The target is an HTH arsR-type domain-containing protein from unclassified Candidatus Peregrinibacteria.

Target sequence: MLSESHRQFLKTLGNPKRMELMLLLMQRPMTVTELMEKSDMEQSTVSHHLKRLKLCQFVKNKVNGKERIYSVNEETIEPLFRLMNKHVKKYCQRLCCQPS

Starting nanobody, numbered sequentially: QVQLVETGGGLVQAGGSLRLSCAASGNDFIIIDMGWYRQAPGKQRELVAAIAFNGRLNYADSVQGRFTISRDNAKNAVYLQMNSLTPEDTAVYFCNAQVVEFGPRARGADYWGQGTQVTVSS

Folding the sequences together gives this model.
Amino acid sequence: MLSESHRQFLKTLGNPKRMELMLLLMQRPMTVTELMEKSDMEQSTVSHHLKRLKLCQFVKNKVNGKERIYSVNEETIEPLFRLMNKHVKKYCQRLCCQPS
Amino acid sequence: QVQLVETGGGLVQAGGSLRLSCAASGNDFIIIDMGWYRQAPGKQRELVAAIAFNGRLNYADSVQGRFTISRDNAKNAVYLQMNSLTPEDTAVYFCNAQVVEFGPRARGADYWGQGTQVTVSS
């Protein structure tokens, strides 16, 4: 049975801006500046969403000089996205990916 | 692996229109950006138009207002509507996709089609 933690996990990914940042970070690790440039989001928006993603360990960061580099949690989140992508490609072209 | 297939090239008179199509196929990938590049004989390959999965657009100055790029994420396809063609648009047009590829680990990868010839006669 799903718990409140599972519901919050899914709500975190359901935000379009957070999903965009996750997909960008799936390409490679990036700084806030790089994420701003590729997403057209302002710094405060990127930082806000990264803070929420880091709180739940969807992403990790490390300091490289004066900048923080963000990367996807490879242990759990990367496999999750692979599985989600397989499901979407197999089933969602005709079924559940329509707007409610 | 991802494979890109272009269609829609050909011969057209100046002032005419063409529509290019490119479809991506393969396993375990998500497309981030798709676009079109072109290369005329003796010239460097140049960006024509690109579109990100979030809809962000980028056009070369030389085609702005004449060409329209669009994307069908369900089909993993990108289209280039080319209007008001001139002989300077004559080139081989290449489809490009920047993807996340899920192998042992997710990685960014860059794929190219074989190209399609567009020839604009005066």

All structures and binding effects described here are computed predictions, not laboratory measurements.

## Mutant 1

What does D28Q do in the binder's CDR1?

Result: It scores far below the starting design, which remains the incumbent. Asp28 only grazes the target's Asn85 and Lys86, yet the mutant cannot be placed reliably. Negative charge may matter near that lysine.

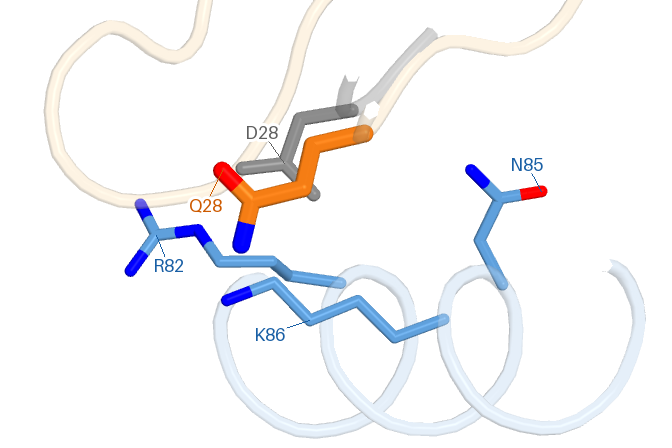
D28Q overlaid on the earlier pose near target Arg82, Asn85 and Lys86, with the old side chain gray, the new orange and the target blue. In every panel, a dashed line is a polar contact in that particular model; a bond that most other predictions lack is treated as absent in the text.

## Mutant 2

How do F53I in CDR2 and V100T in CDR3 fare together?

Result: Predicted binding is weaker, and the pose is uncertain. In the incumbent, Phe53 rests on the target's Glu20 and Leu23, and Val100 on its Met26 and Gln27. Either isoleucine's shape or threonine's hydroxyl could disturb this packing.

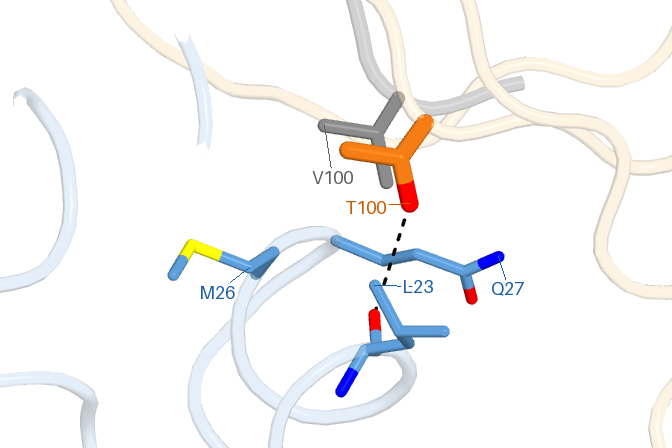
V100T beside target Leu23, Met26 and Gln27.

## Mutant 3

What follows from F102Y, P104L and G108F, all in CDR3?

Result: The mutant falls far below the incumbent, with no dependable placement. Phe102 normally packs against the target's Met26, Phe81 and Arg82, while the backbones of Pro104 and Gly108 hydrogen-bond to target Arg82 and Gln27, respectively. Added bulk may disrupt the loop, though no single substitution can be blamed.

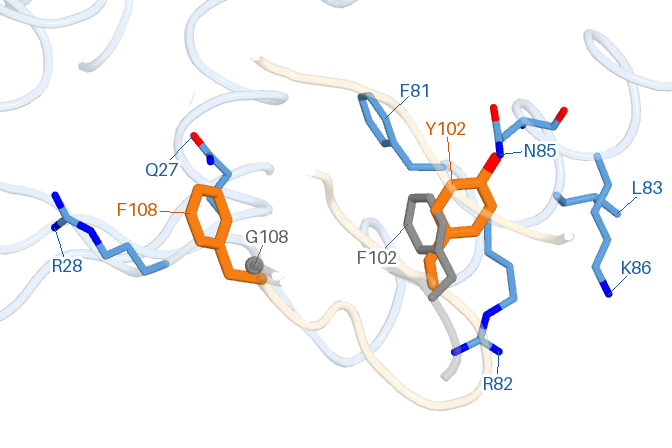
F102Y and G108F overlaid on the earlier pose near target Gln27, Phe81 and Arg82.

## Mutant 4

What is the effect of F53Q?

Result: It is predicted to bind much more weakly, in an unresolved orientation. Polar glutamine probably makes a poor replacement for the ring covering the target's hydrophobic Leu23.

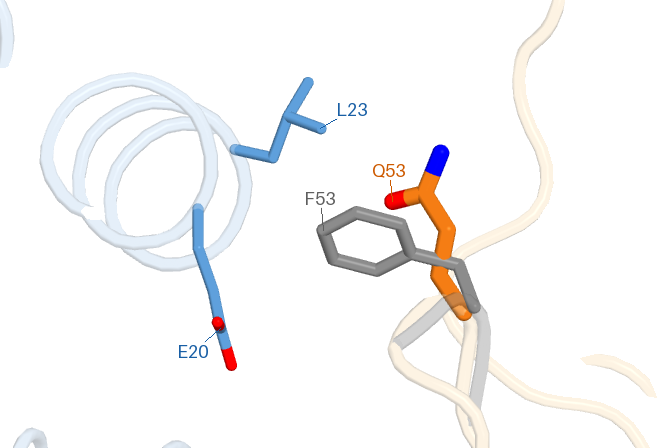
F53Q overlaid on the earlier pose beside target Glu20 and Leu23.

## Mutant 5

How does the binder respond to I32N, R56D and Q98Y, one in each CDR?

Result: It scores far below the incumbent and has no trustworthy pose. Ile32 ordinarily packs on the target's Leu23 and Gln27, which Gln98 just brushes. Arg56 forms a salt bridge with target Asp40 and hydrogen-bonds to the backbone of Glu37 and Lys38. Charge reversal there and lost hydrophobic packing at position 32 are both plausible causes.

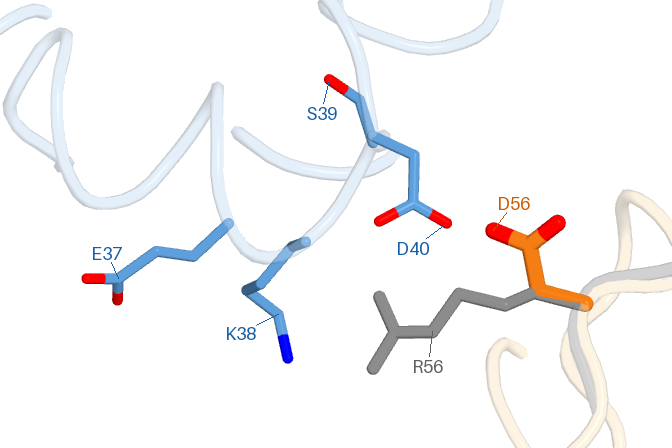
R56D overlaid on the earlier pose near target Glu37, Lys38 and Asp40.

## Mutant 6

What happens with F53Y?

Result: This mutant scores below the incumbent, and its placement is doubtful. Tyrosine keeps the ring, but its hydroxyl may be hard to accommodate by the target's Glu20 and Leu23.

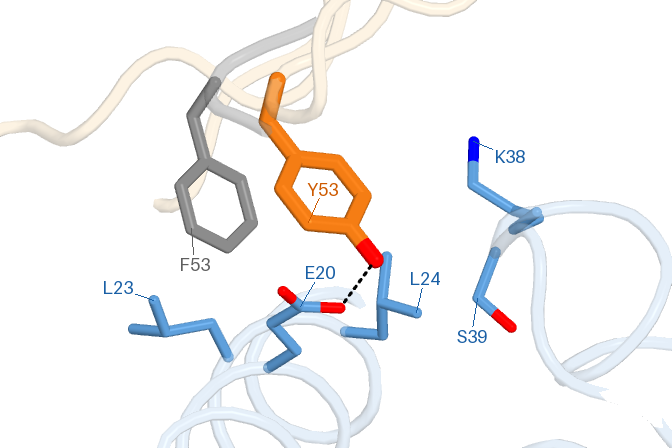
F53Y beside target Glu20, Leu23 and Leu24.

## Mutant 7

What comes of I30R, I32L and A106K?

Result: Much weaker binding is predicted, without a convincing complex. The incumbent's Ile30 lies against the target's Asn85, Ile32 against Leu23 and Gln27, and Ala106 against Glu78, to which its backbone also hydrogen-bonds. Long charged side chains or leucine's different branching might spoil these fits.

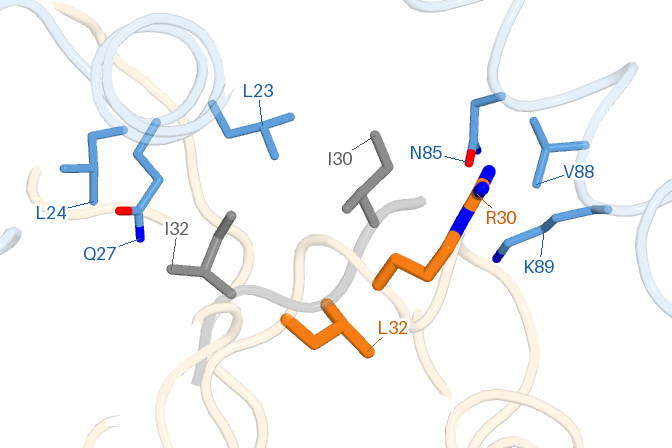
I30R and I32L overlaid on the earlier pose near target Leu23, Gln27 and Asn85.

## Mutant 8

What does G108L do?

Result: It lands far below the incumbent, with the pose left undetermined. Gly108 makes a backbone-to-backbone hydrogen bond with the target's Gln27. That close approach may depend on glycine's flexibility and lack of a side chain.

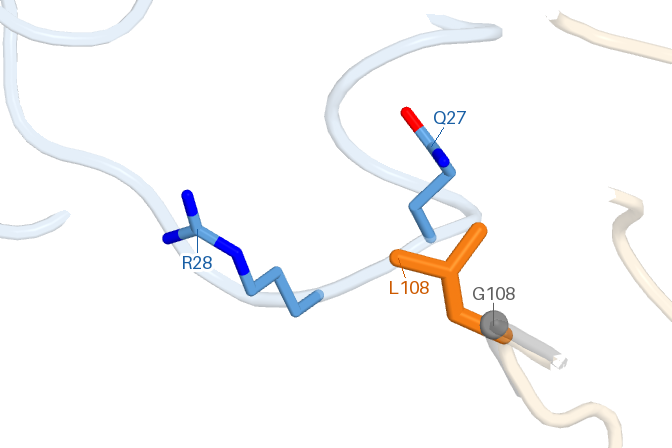
G108L overlaid on the earlier pose beside target Gln27 and Arg28.

## Mutant 9

How does F29E combined with G108Q compare?

Result: The pair is predicted to bind far more weakly and docks unreliably. Both original residues hydrogen-bond through their backbones, Phe29 to the target's Asn85 and Gly108 to its Gln27. Crowding at position 108 would fit the earlier mutants, but F29E may contribute.

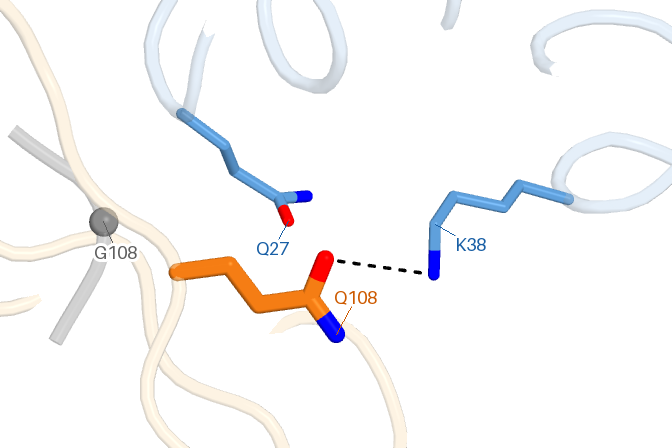
G108Q with target Gln27 and Lys38.

## Mutant 10

What about I30V, P104S and R107S?

Result: Together they score far below the incumbent, giving no clear binding mode. Ile30 packs on the target's Asn85, Pro104's backbone bonds to Arg82, and Arg107 skims Met26 and Gln27. Reduced packing or a looser CDR3 could be responsible.

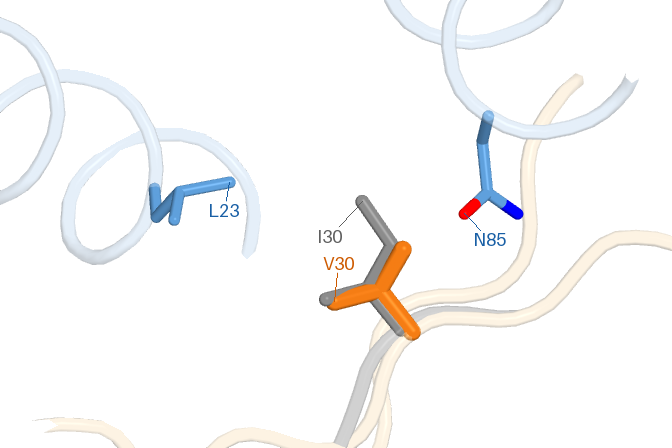
I30V overlaid on the earlier pose near target Leu23 and Asn85.

## Mutant 11

What is the outcome of F53L?

Result: It scores above the incumbent and replaces it. Leu53 keeps the contact with the target's Leu23, though not Glu20 in this model. Elsewhere, the binder's Asp28 gains a salt bridge to target Arg82, and Ala106 now packs on Met26. A compact hydrophobic side chain may seat the binder better than an aromatic or polar one.

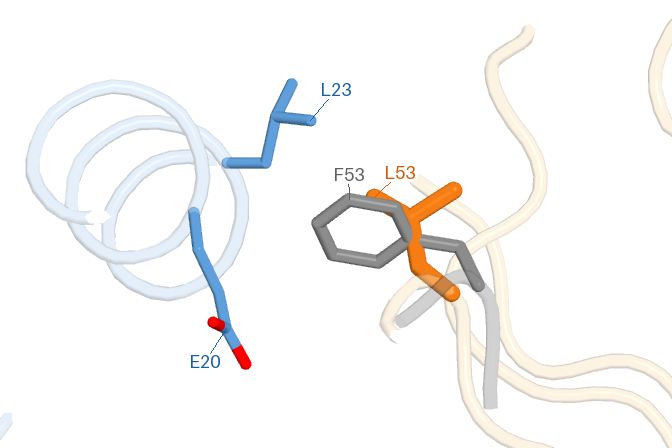
F53L beside target Glu20 and Leu23.

## Mutant 12

What do P104R, R105H and D110S do to CDR3?

Result: The mutant is predicted to bind more tightly, so all three are carried forward. Positions 104 and 110 have no consistent target contact before or after. Arg105 had salt bridges to the target's Glu74 and Glu78, which His105 hardly reaches. The contacts do not explain the gain.

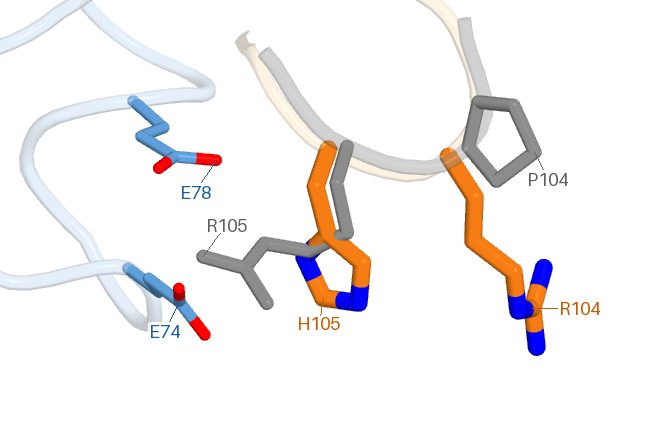
R105H and P104R with target Glu74 and Glu78.

## Mutant 13

How does I30V fare alone?

Result: It scores below the incumbent. Ile30 now touches both Leu23 and Asn85 of the target, whereas Val30 reaches only Asn85. Isoleucine's extra carbon appears to supply useful hydrophobic contact.

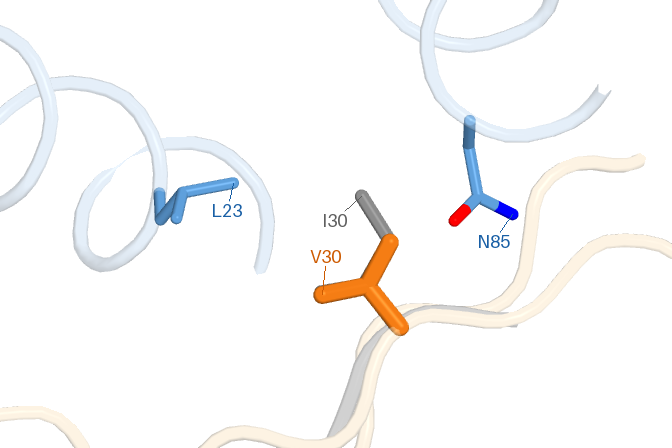
I30V with target Leu23 and Asn85.

## Mutant 14

What follows from D28Y, D33Y and the reversion L53F?

Result: Predicted binding is far weaker, and the complex is poorly defined. The mutant removes Asp28, the salt-bridge partner of the target's Arg82, and Leu53, which in this incumbent packs on Glu20 and Leu23. Both losses probably hurt, while the effect of replacing Asp33, which has no steady contact, is unknown.

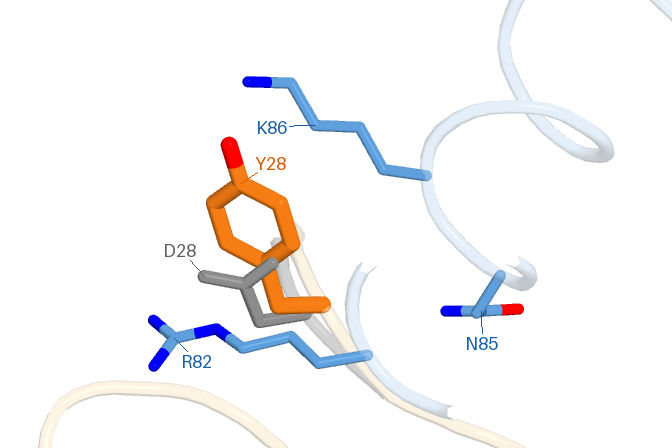
D28Y overlaid on the earlier pose near target Arg82, Asn85 and Lys86.

## Mutant 15

How do G26A and R56V compare with the incumbent?

Result: They score far below it, with no reliable pose. Gly26's backbone hydrogen-bonds to the target's Lys89, and alanine might restrict its geometry. Valine cannot reproduce Arg56's salt bridge to target Asp40.

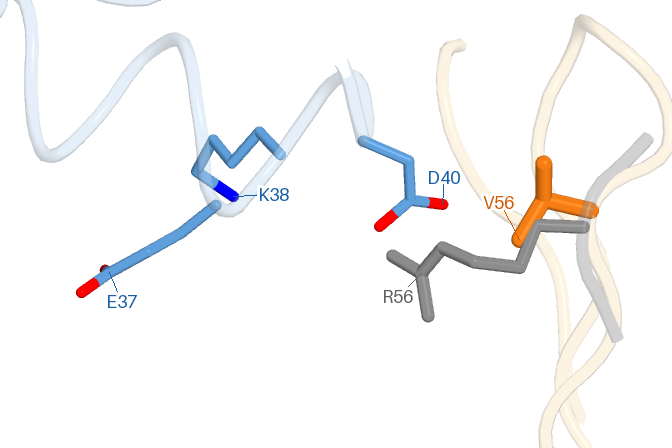
R56V overlaid on the earlier pose near target Glu37, Lys38 and Asp40.

## Mutant 16

What happens with I32V and V100P?

Result: The mutant is expected to bind much more weakly, and its orientation is uncertain. Ile32 and Val100 together cover the target's Leu23, Met26 and Gln27. Shortening the first could leave a gap, and proline could distort CDR3.

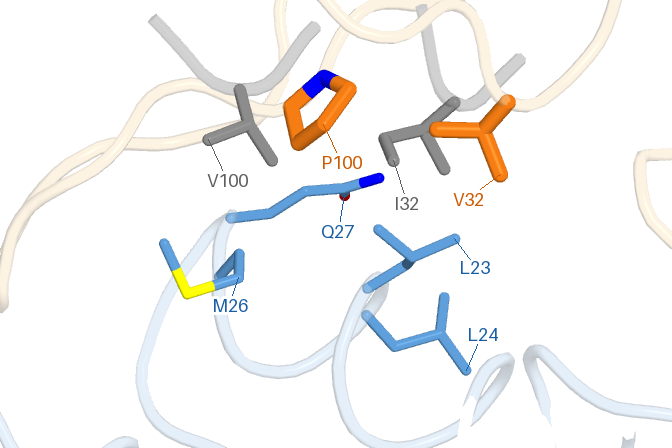
V100P and I32V near target Leu23, Met26 and Gln27.

## Mutant 17

What is the effect of A52Y and Q98E?

Result: This pair scores above the incumbent and takes its place. Neither alanine nor tyrosine at 52 contacts the target steadily, and Glu98, like Gln98, only grazes target Gln27. The binder's Leu53 gains packing on target Leu24, while Asn54 loses its hydrogen bond to Glu20. The benefit may come indirectly from a shift in CDR2, but cannot be assigned to either substitution.

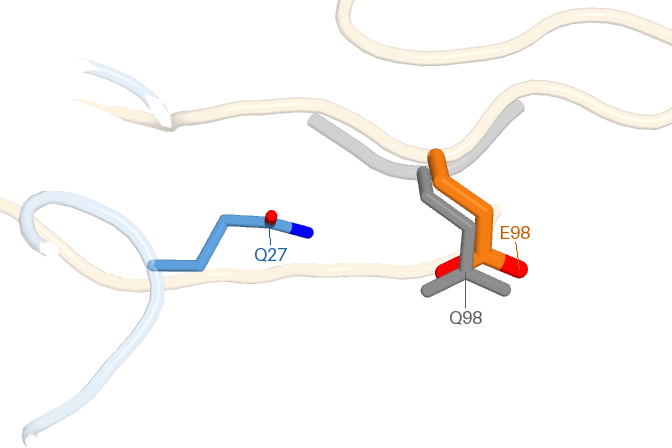
Q98E beside target Gln27.

## Mutant 18

What do N54S and V100T do together?

Result: They drop far below the incumbent and yield no credible placement. Asn54 now hydrogen-bonds to the backbone of the target's Ser39, which the shorter serine may not reach. Thr100 again puts a hydroxyl where valine packs on target Met26 and Gln27.

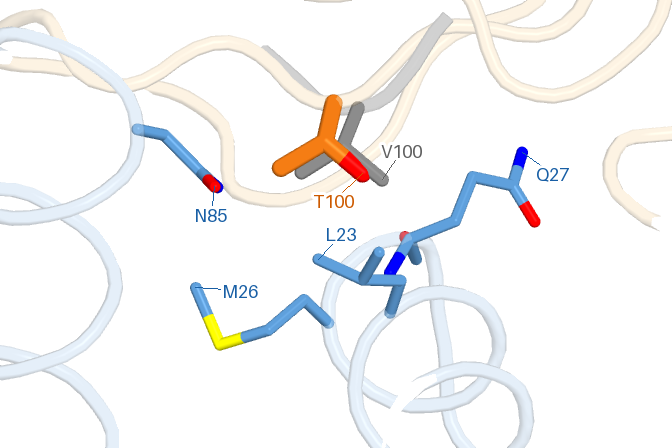
V100T near target Leu23, Met26 and Gln27.

## Mutant 19

How does G103L fare?

Result: It is predicted to bind more weakly. Leu103 retains glycine's backbone hydrogen bond to the target's Arg82, and the binder's Phe102 adds another. These contacts do not account for the decline, though loop strain might.

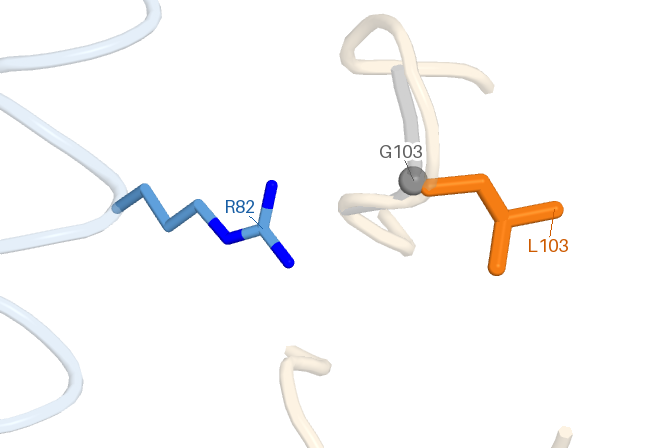
G103L beside target Arg82.

## What the predictions favor

The best design is mutant 17, which carries A52Y, F53L, Q98E, P104R, R105H and D110S. It scores far above the start, with a confidently predicted interface.

Final sequence: QVQLVETGGGLVQAGGSLRLSCAASGNDFIIIDMGWYRQAPGKQRELVAAIYLNGRLNYADSVQGRFTISRDNAKNAVYLQMNSLTPEDTAVYFCNAEVVEFGRHARGASYWGQGTQVTVSS

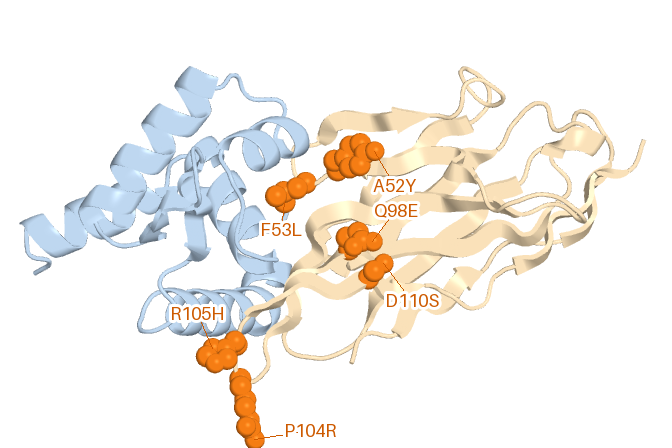
The final complex, with the target pale blue, the binder pale orange and side chains that differ from the start as orange spheres.

The predictions favor aliphatic side chains against the target's helical stretch from Glu20 to Gln27, supplied by the binder's Ile30, Ile32, Leu53 and Val100. Single substitutions support isoleucine over valine at 30, and leucine over phenylalanine, tyrosine or glutamine at 53. Positions 32 and 100 were changed only in combinations, all unfavorable.

On the target's helix from Glu78 to Lys89, the modelled interface pairs an acidic binder residue, Asp28, with Arg82 and sets the aromatic Phe102 against Phe81 and Arg82. Backbone hydrogen bonds link the binder's Phe29 to target Asn85 and Lys89, Gly103 to Arg82, and Ala106 to Glu78. Elsewhere, the binder's Gly108 and Asn54 bond to the target backbone at Gln27 and Ser39, respectively.

The predictions discourage neutralizing binder position 28, adding bulk at glycines 103 and 108, and putting polar groups in the hydrophobic patch. Arg56 seems worth keeping, though it was never tested alone and is not among the final contacts, whereas the salt bridges from Arg105 appear dispensable.